The target is the plasmid stabilization system protein ParE, from Pseudomonadota. Its binding site is a mostly helical surface with an adjoining strand, where hydrophobic side chains lie among charged ones.

Target sequence: MSAASYRVVFAPEARDQLAELEATIAAAGARQTAVKYVDAIVTFCEQLESFPFRGVPRDDLLPGLRVTHYRGRTVIAYRVTGETVAVLGIYYGGQDYPASFQPDPDD

Starting binder, a nanobody: QLQLVESGGGLVQAGGSMRLSCAASGSDSNFRMGWHRQAPGKQRELVAAILRYFTEYDDSVKGRFTISRDNTKNTVYLQMNSLKVEDTAVYYCARLILLFSGDADYWGQGTQVTVSS

Backbone model:
Amino acid sequence: MSAASYRVVFAPEARDQLAELEATIAAAGARQTAVKYVDAIVTFCEQLESFPFRGVPRDDLLPGLRVTHYRGRTVIAYRVTGETVAVLGIYYGGQDYPASFQPDPDD
Amino acid sequence: QLQLVESGGGLVQAGGSMRLSCAASGSDSNFRMGWHRQAPGKQRELVAAILRYFTEYDDSVKGRFTISRDNTKNTVYLQMNSLKVEDTAVYYCARLILLFSGDADYWGQGTQVTVSS
């Protein structure tokens, strides 16, 4: 019996975070490092196709939210809906990722 | 070593459609591929990019162009619809170094696309 196959997708905000991370590392003069690091994060997220529930639930932040870590410092926030794993955010360098899931108090 | 060969260019009337192909051969053509174009007297610009989970488009082609990939044929496509005279350029297939800035380390020889009014 084969395991169910999930599809990983990246929300626009997660895509923008990867773009910002790539640009930041490249601006520091480390273009090859930027390529490898972003590729490694994407490859790590791909593993969620096989292990979608490896992350720790954080329903306190957003219903259905799970959080896992890449190499201890990069937080991957994602949500499983049906057979889809939606990567909602990628946070690095001690960024305050819980704040990203709180409503704007002026809205 | 990676080799990229474009095909499918030519002459087309404004409002028409054309599909470009980029066949990749060699070591590893991997997941970061893009199409750039260079009009006469202008700098080469990123038109579209594709990787496993992302597609990106220049605003000038969004909604008209579609990038796609057939991994079994190691081929990347650019479907161009509703073509305009300003789309006239040499189109290059490229492997991207930086995903989002469009920097590339391997280029094809290019294929001419000419859109006539």

All structures and outcomes here are computed predictions, with no binding measurements behind them. Numbering runs sequentially along each chain, not by an antibody scheme, and residues belong to the binder unless marked as the target's. Each variant is made from and compared with the template, the best design so far. CDR1, CDR2 and CDR3 are the nanobody's binding loops.

## Variant 1: position 100

Is binding to the target worse or better with Phe100Tyr?

Prediction: Worse. Phe100 in CDR3 rests against target Leu18, Ala19 and Glu22, with a backbone hydrogen bond to that glutamate. The variant cannot be placed reliably, but tyrosine's hydroxyl may suit this partly nonpolar patch poorly.

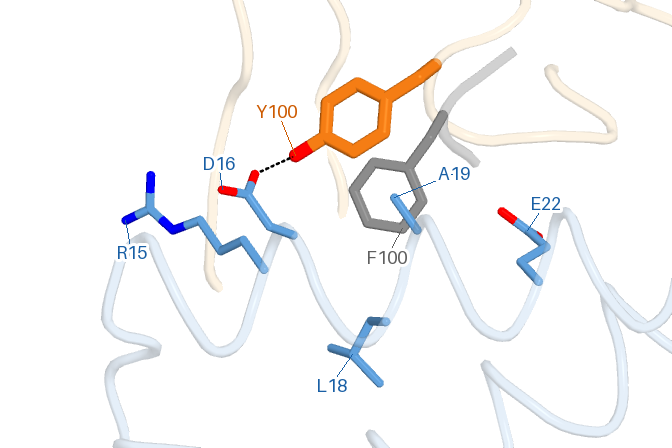
Phe100Tyr near target Arg15, Leu18, Ala19 and Glu22, with the old side chain gray, the new one orange and target residues blue. Throughout, dashed lines are the polar contacts of just the one model drawn; the text follows the consensus of the predictions, so the two can differ.

## Variant 2: positions 56 and 101

Does Glu56Tyr+Ser101Tyr leave binding better or worse than the template's?

Prediction: Worse. Glu56 in CDR2 forms a salt bridge with target Arg15, while Ser101 in CDR3 only grazes target Glu22. Uncharged tyrosine cannot keep that bridge, but the pose is uncertain and neither replacement can be blamed alone.

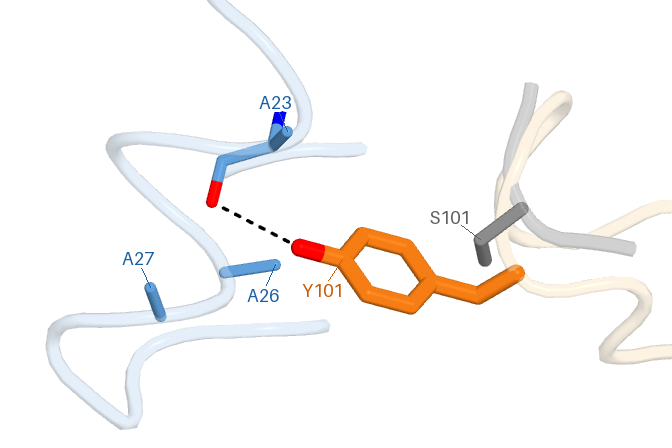
Ser101Tyr near target Ala23, Ala26 and Ala27.

## Variant 3: position 100

Does the Phe100Met variant enhance binding to the target?

Prediction: No, it reduces binding. No dependable pose emerges. Since flexible methionine and hydroxyl-bearing tyrosine both lose, the surface around target Leu18 and Ala19 seems to prefer a plain aromatic ring.

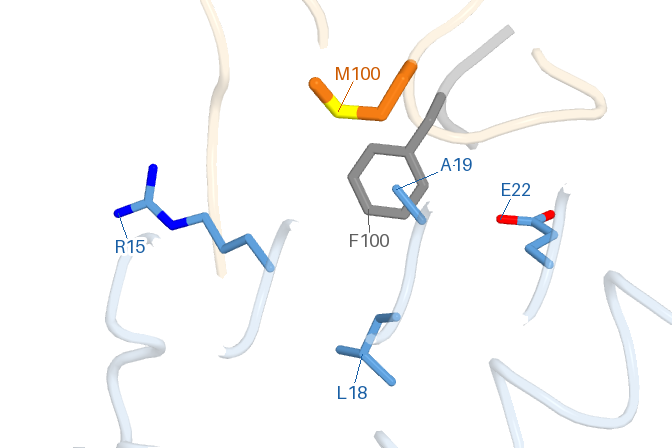
Phe100Met near target Arg15, Leu18, Ala19 and Glu22.

## Variant 4: position 53

What effect does Tyr53Ser have on binding?

Prediction: Favourable; binding improves. Tyr53 in CDR2 lies against target Glu46, whereas serine forms a hydrogen bond with it. A small polar side chain probably fits beside this carboxylate more easily than a bulky ring. This variant becomes the template.

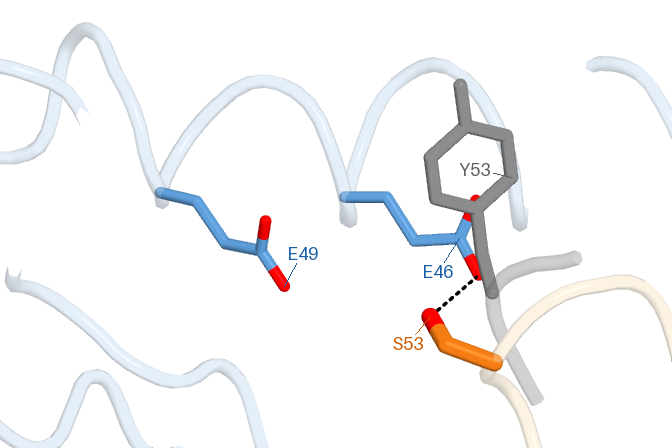
Tyr53Ser near target Glu46 and Glu49, with the old binder laid onto the new pose.

## Variant 5: position 98

Is it true that Leu98Ser would leave binding unaffected?

Prediction: No, binding would drop. Leu98 in CDR3 sits against target Glu22. Serine hydrogen-bonds to that residue instead, but Leu99 and Phe100 lose their backbone bonds to it, and Phe100 its packing there. This disruption apparently outweighs new packing of Arg32 on target Val35 and Arg52 on target Glu46.

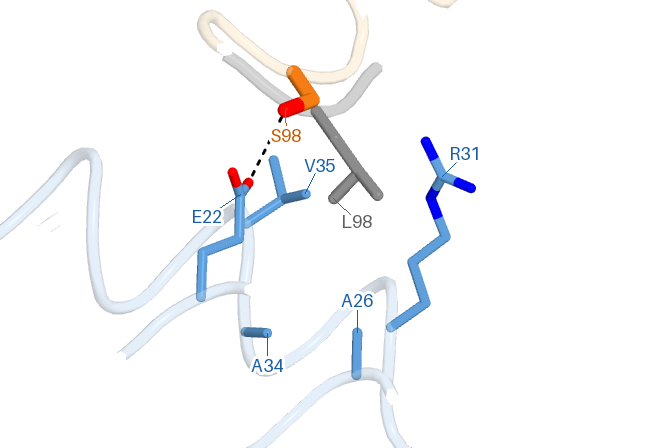
Leu98Ser near target Glu22, Ala26, Arg31, Ala34 and Val35.

## Variant 6: positions 32 and 55

Is binding worse or better with Arg32Lys+Thr55Gln?

Prediction: Worse. In this template, Arg32 in CDR1 only brushes target Val35 and Asp39, and Thr55 in CDR2 makes a backbone hydrogen bond with target Arg15. The variant's placement is unreliable, so contacts cannot explain the loss.

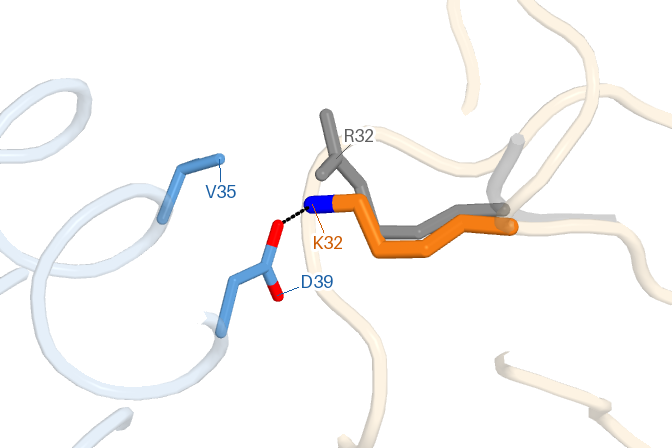
Arg32Lys near target Val35 and Asp39.

## Variant 7: positions 54 and 99

Does Phe54Leu+Leu99Phe leave binding better or worse than the template's?

Prediction: Far better. Phe54 in CDR2 meets target Phe10, Leu18 and Val42. Leucine keeps this hydrophobic packing and adds target Arg15, though the backbone bonds from position 54 to target Glu46 and from Thr55 to target Arg15 disappear. Arg52 now packs against target Val42 and Glu46, and Ser53 against target Val8, suggesting that CDR2 settles more closely.

In CDR3, Phe99 keeps leucine's backbone bond to target Glu22. The gain belongs to the pair, and both replacements enter the template.

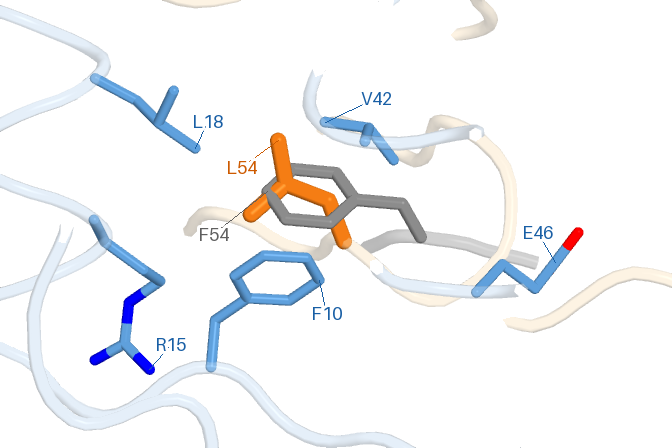
Phe54Leu near target Phe10, Arg15, Leu18, Val42 and Glu46.

## Variant 8: positions 56 and 98

Does the Glu56Gln+Leu98Trp variant enhance binding?

Prediction: No, it reduces binding. Leu98 touches target Glu22 and Arg31, and tryptophan extends this to target Ala26, Ala34 and Val35. However, neutral Gln56 loses the salt bridge to target Arg15, and Asp103 loses its bridge to target Arg31. Broader packing seemingly fails to repay the lost charge pairs.

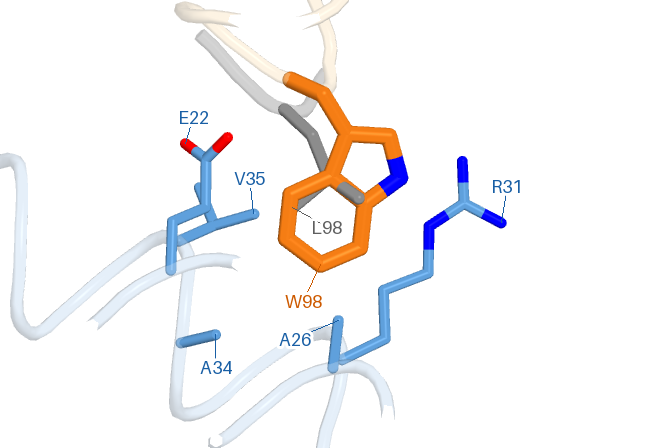
Leu98Trp near target Glu22, Ala26, Arg31, Ala34 and Val35.

## Variant 9: position 98

What effect does Leu98Asn have on binding?

Prediction: Unfavourable; binding suffers. Asparagine still touches target Glu22 but no longer target Arg31. Taken with the serine result, this suggests that leucine suits the nonpolar stems of these charged residues better than a small polar group does.

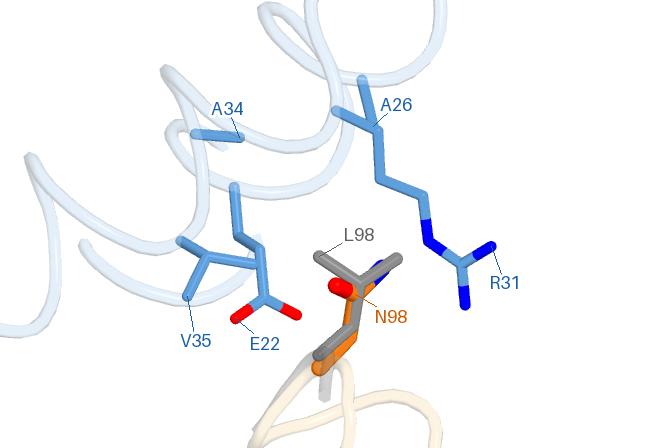
Leu98Asn near target Glu22, Ala26, Arg31, Ala34 and Val35.

## Variant 10: position 32

Is it true that Arg32Met would leave binding unaffected?

Prediction: No, binding would drop. Arg32 forms a salt bridge with target Asp39 in this template, whereas uncharged methionine leans on target Val35. Arg52 switches its bridge from target Glu46 to target Asp39. Despite new contacts by Leu51 and Ser53, packing on target Val8 and Arg31 is lost. Each of the two acids probably benefits from its own positive partner.

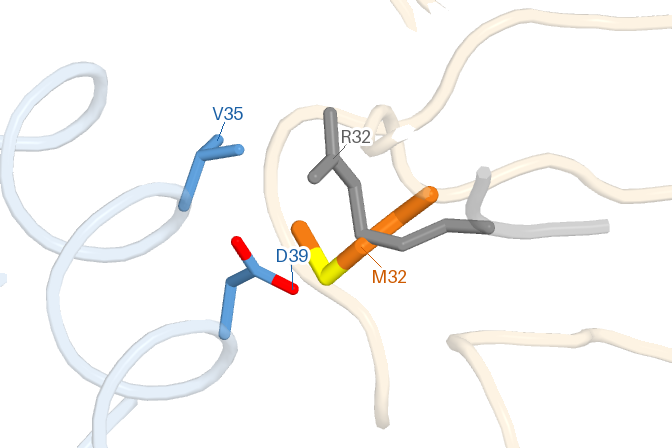
Arg32Met near target Val35 and Asp39.

## Variant 11: positions 32 and 53

Is binding worse or better with Arg32Lys+Ser53Arg?

Prediction: Far worse. Lysine keeps the bridge to target Asp39, while Arg53 retains serine's contact with target Val8 and adds a bridge to target Glu49. Leu98 loses its packing on target Arg31, but the contacts do not explain so large a drop.

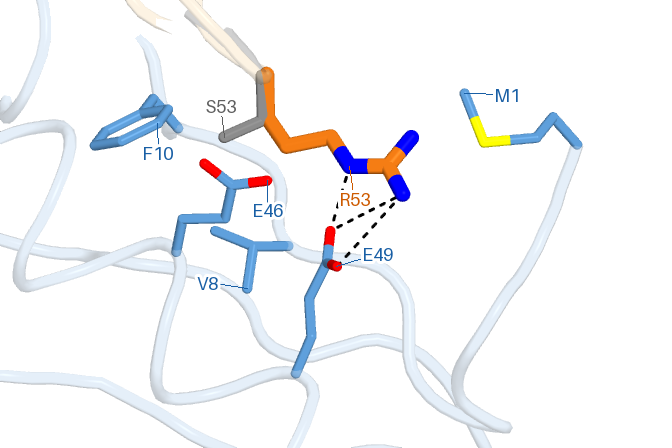
Ser53Arg near target Val8, Phe10, Glu46 and Glu49.

## Variant 12: position 99

Does Phe99Asn leave binding better or worse than the template's?

Prediction: Far worse. Phe99 bonds to target Glu22 through its backbone, which asparagine could also do, yet the variant finds no convincing pose. The large hydrophobic ring may help hold CDR3 in shape.

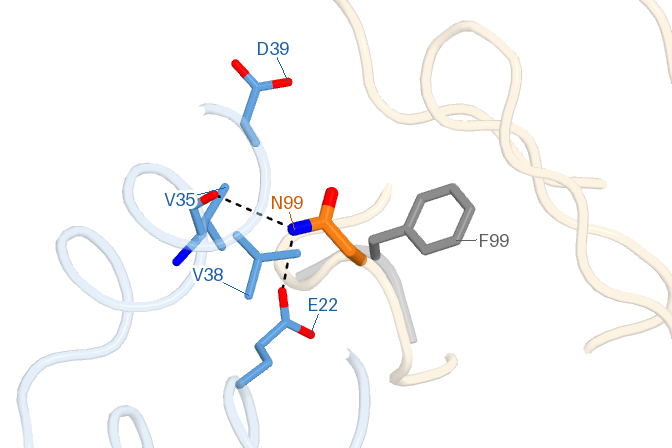
Phe99Asn near target Glu22, Val35, Val38 and Asp39.

## Variant 13: position 99

Does the Phe99Leu variant enhance binding?

Prediction: No, it reduces binding. The backbone bond to target Glu22 survives, and Ser53 gains one to target Glu46. However, Arg52 loses a hydrogen bond to target Thr43, Ser53 leaves target Val8, and Leu54 leaves target Leu18. This reversal isolates Phe99 as a contributor to variant 7, perhaps through the way the whole binder sits.

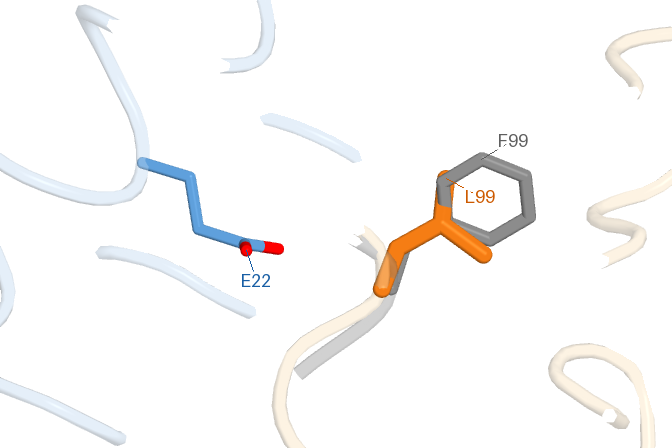
Phe99Leu near target Glu22.

## Variant 14: position 101

What effect does Ser101Lys have on binding?

Prediction: Favourable; binding improves. Lysine keeps the backbone bond that serine makes to target Glu22 in this template. It also brings a positive charge near target Arg31, which would normally repel it, so the contacts leave the gain unexplained. This variant becomes the template.

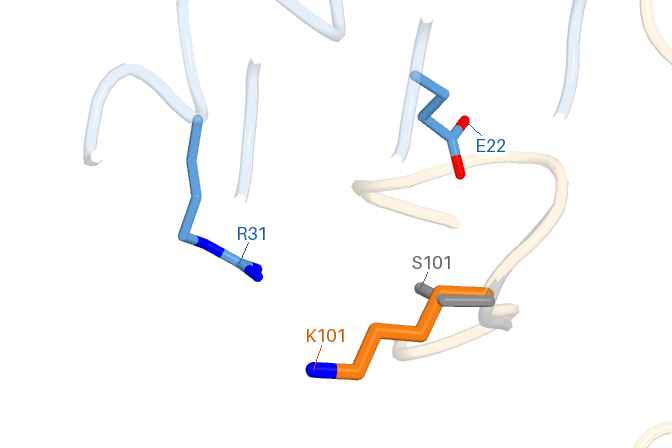
Ser101Lys near target Glu22 and Arg31.

## Variant 15: positions 97 and 103

Is it true that Ile97Phe+Asp103Asn would leave binding unaffected?

Prediction: No, binding would drop. In CDR3, Phe97 packs against target Arg31 and Val35, which isoleucine hardly reaches. But neutral Asn103 gives up the salt bridge to that arginine, and Leu98 also loses touch with it. As in variant 8, added packing appears not to replace charge pairing.

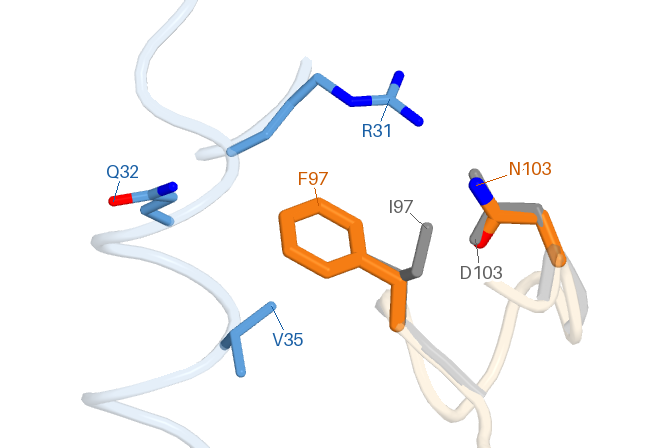
Ile97Phe+Asp103Asn near target Arg31, Gln32 and Val35.

## Variant 16: positions 54 and 99

Is binding worse or better with Leu54Lys+Phe99Ser?

Prediction: Far worse. Leu54 nestles against target Phe10, Arg15 and Val42, and Phe99 makes its backbone bond to target Glu22. The variant has no trustworthy pose. Lysine would bring charge into a hydrophobic patch beside an arginine, and serine removes the favoured ring, so either or both could be responsible.

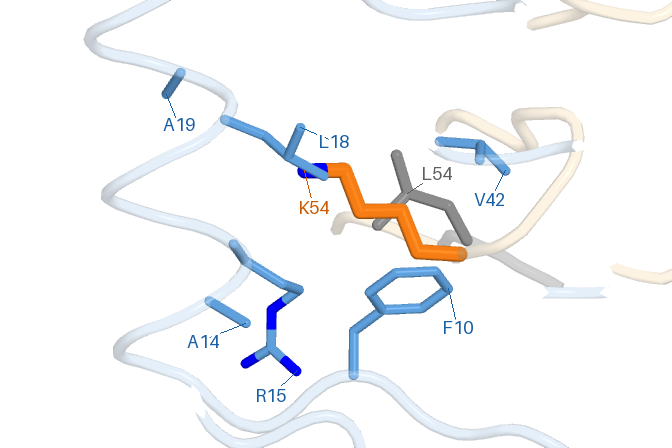
Leu54Lys near target Phe10, Arg15, Leu18 and Val42, with the variant laid onto the earlier design's pose.

## What the target wants

The best design overall is variant 14, which carries Tyr53Ser+Phe54Leu+Leu99Phe+Ser101Lys. It is predicted to bind far better than the starting binder, and its interface is modelled with confidence.

Final sequence: QLQLVESGGGLVQAGGSMRLSCAASGSDSNFRMGWHRQAPGKQRELVAAILRSLTEYDDSVKGRFTISRDNTKNTVYLQMNSLKVEDTAVYYCARLILFFKGDADYWGQGTQVTVSS

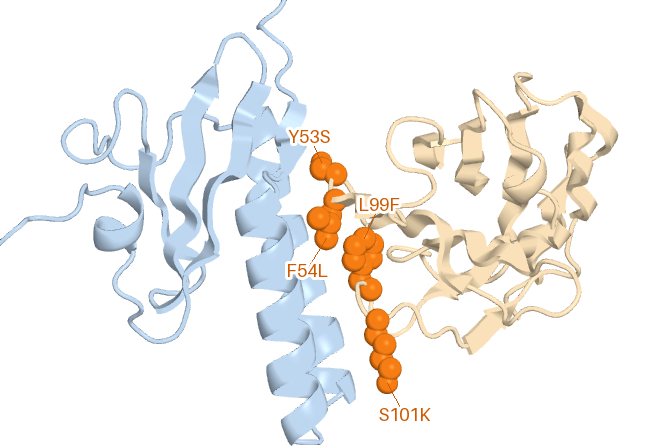
The whole final complex, with the target pale blue, the binder pale orange and side chains that differ from the start as orange spheres.

In CDR2, the predictions favour small, polar Ser53 beside target Val8 and hydrophobic Leu54 against target Phe10 and Val42, although that leucine is never tested alone. In CDR3, they favour aliphatic Leu98, aromatic Phe99 and Phe100, and lysine over serine at 101, with the backbone of residues 99 to 101 holding target Glu22.

Around this packing, the favoured design pairs opposite charges: Arg32 with target Asp39, Arg52 with target Glu46, Glu56 with target Arg15, and Asp103 with target Arg31.

The predictions argue against small polar residues at 98 or 99, tyrosine or methionine at 100, and probably bulk at 53 or positive charge at 54. They also disfavour giving up an existing salt bridge for extra packing.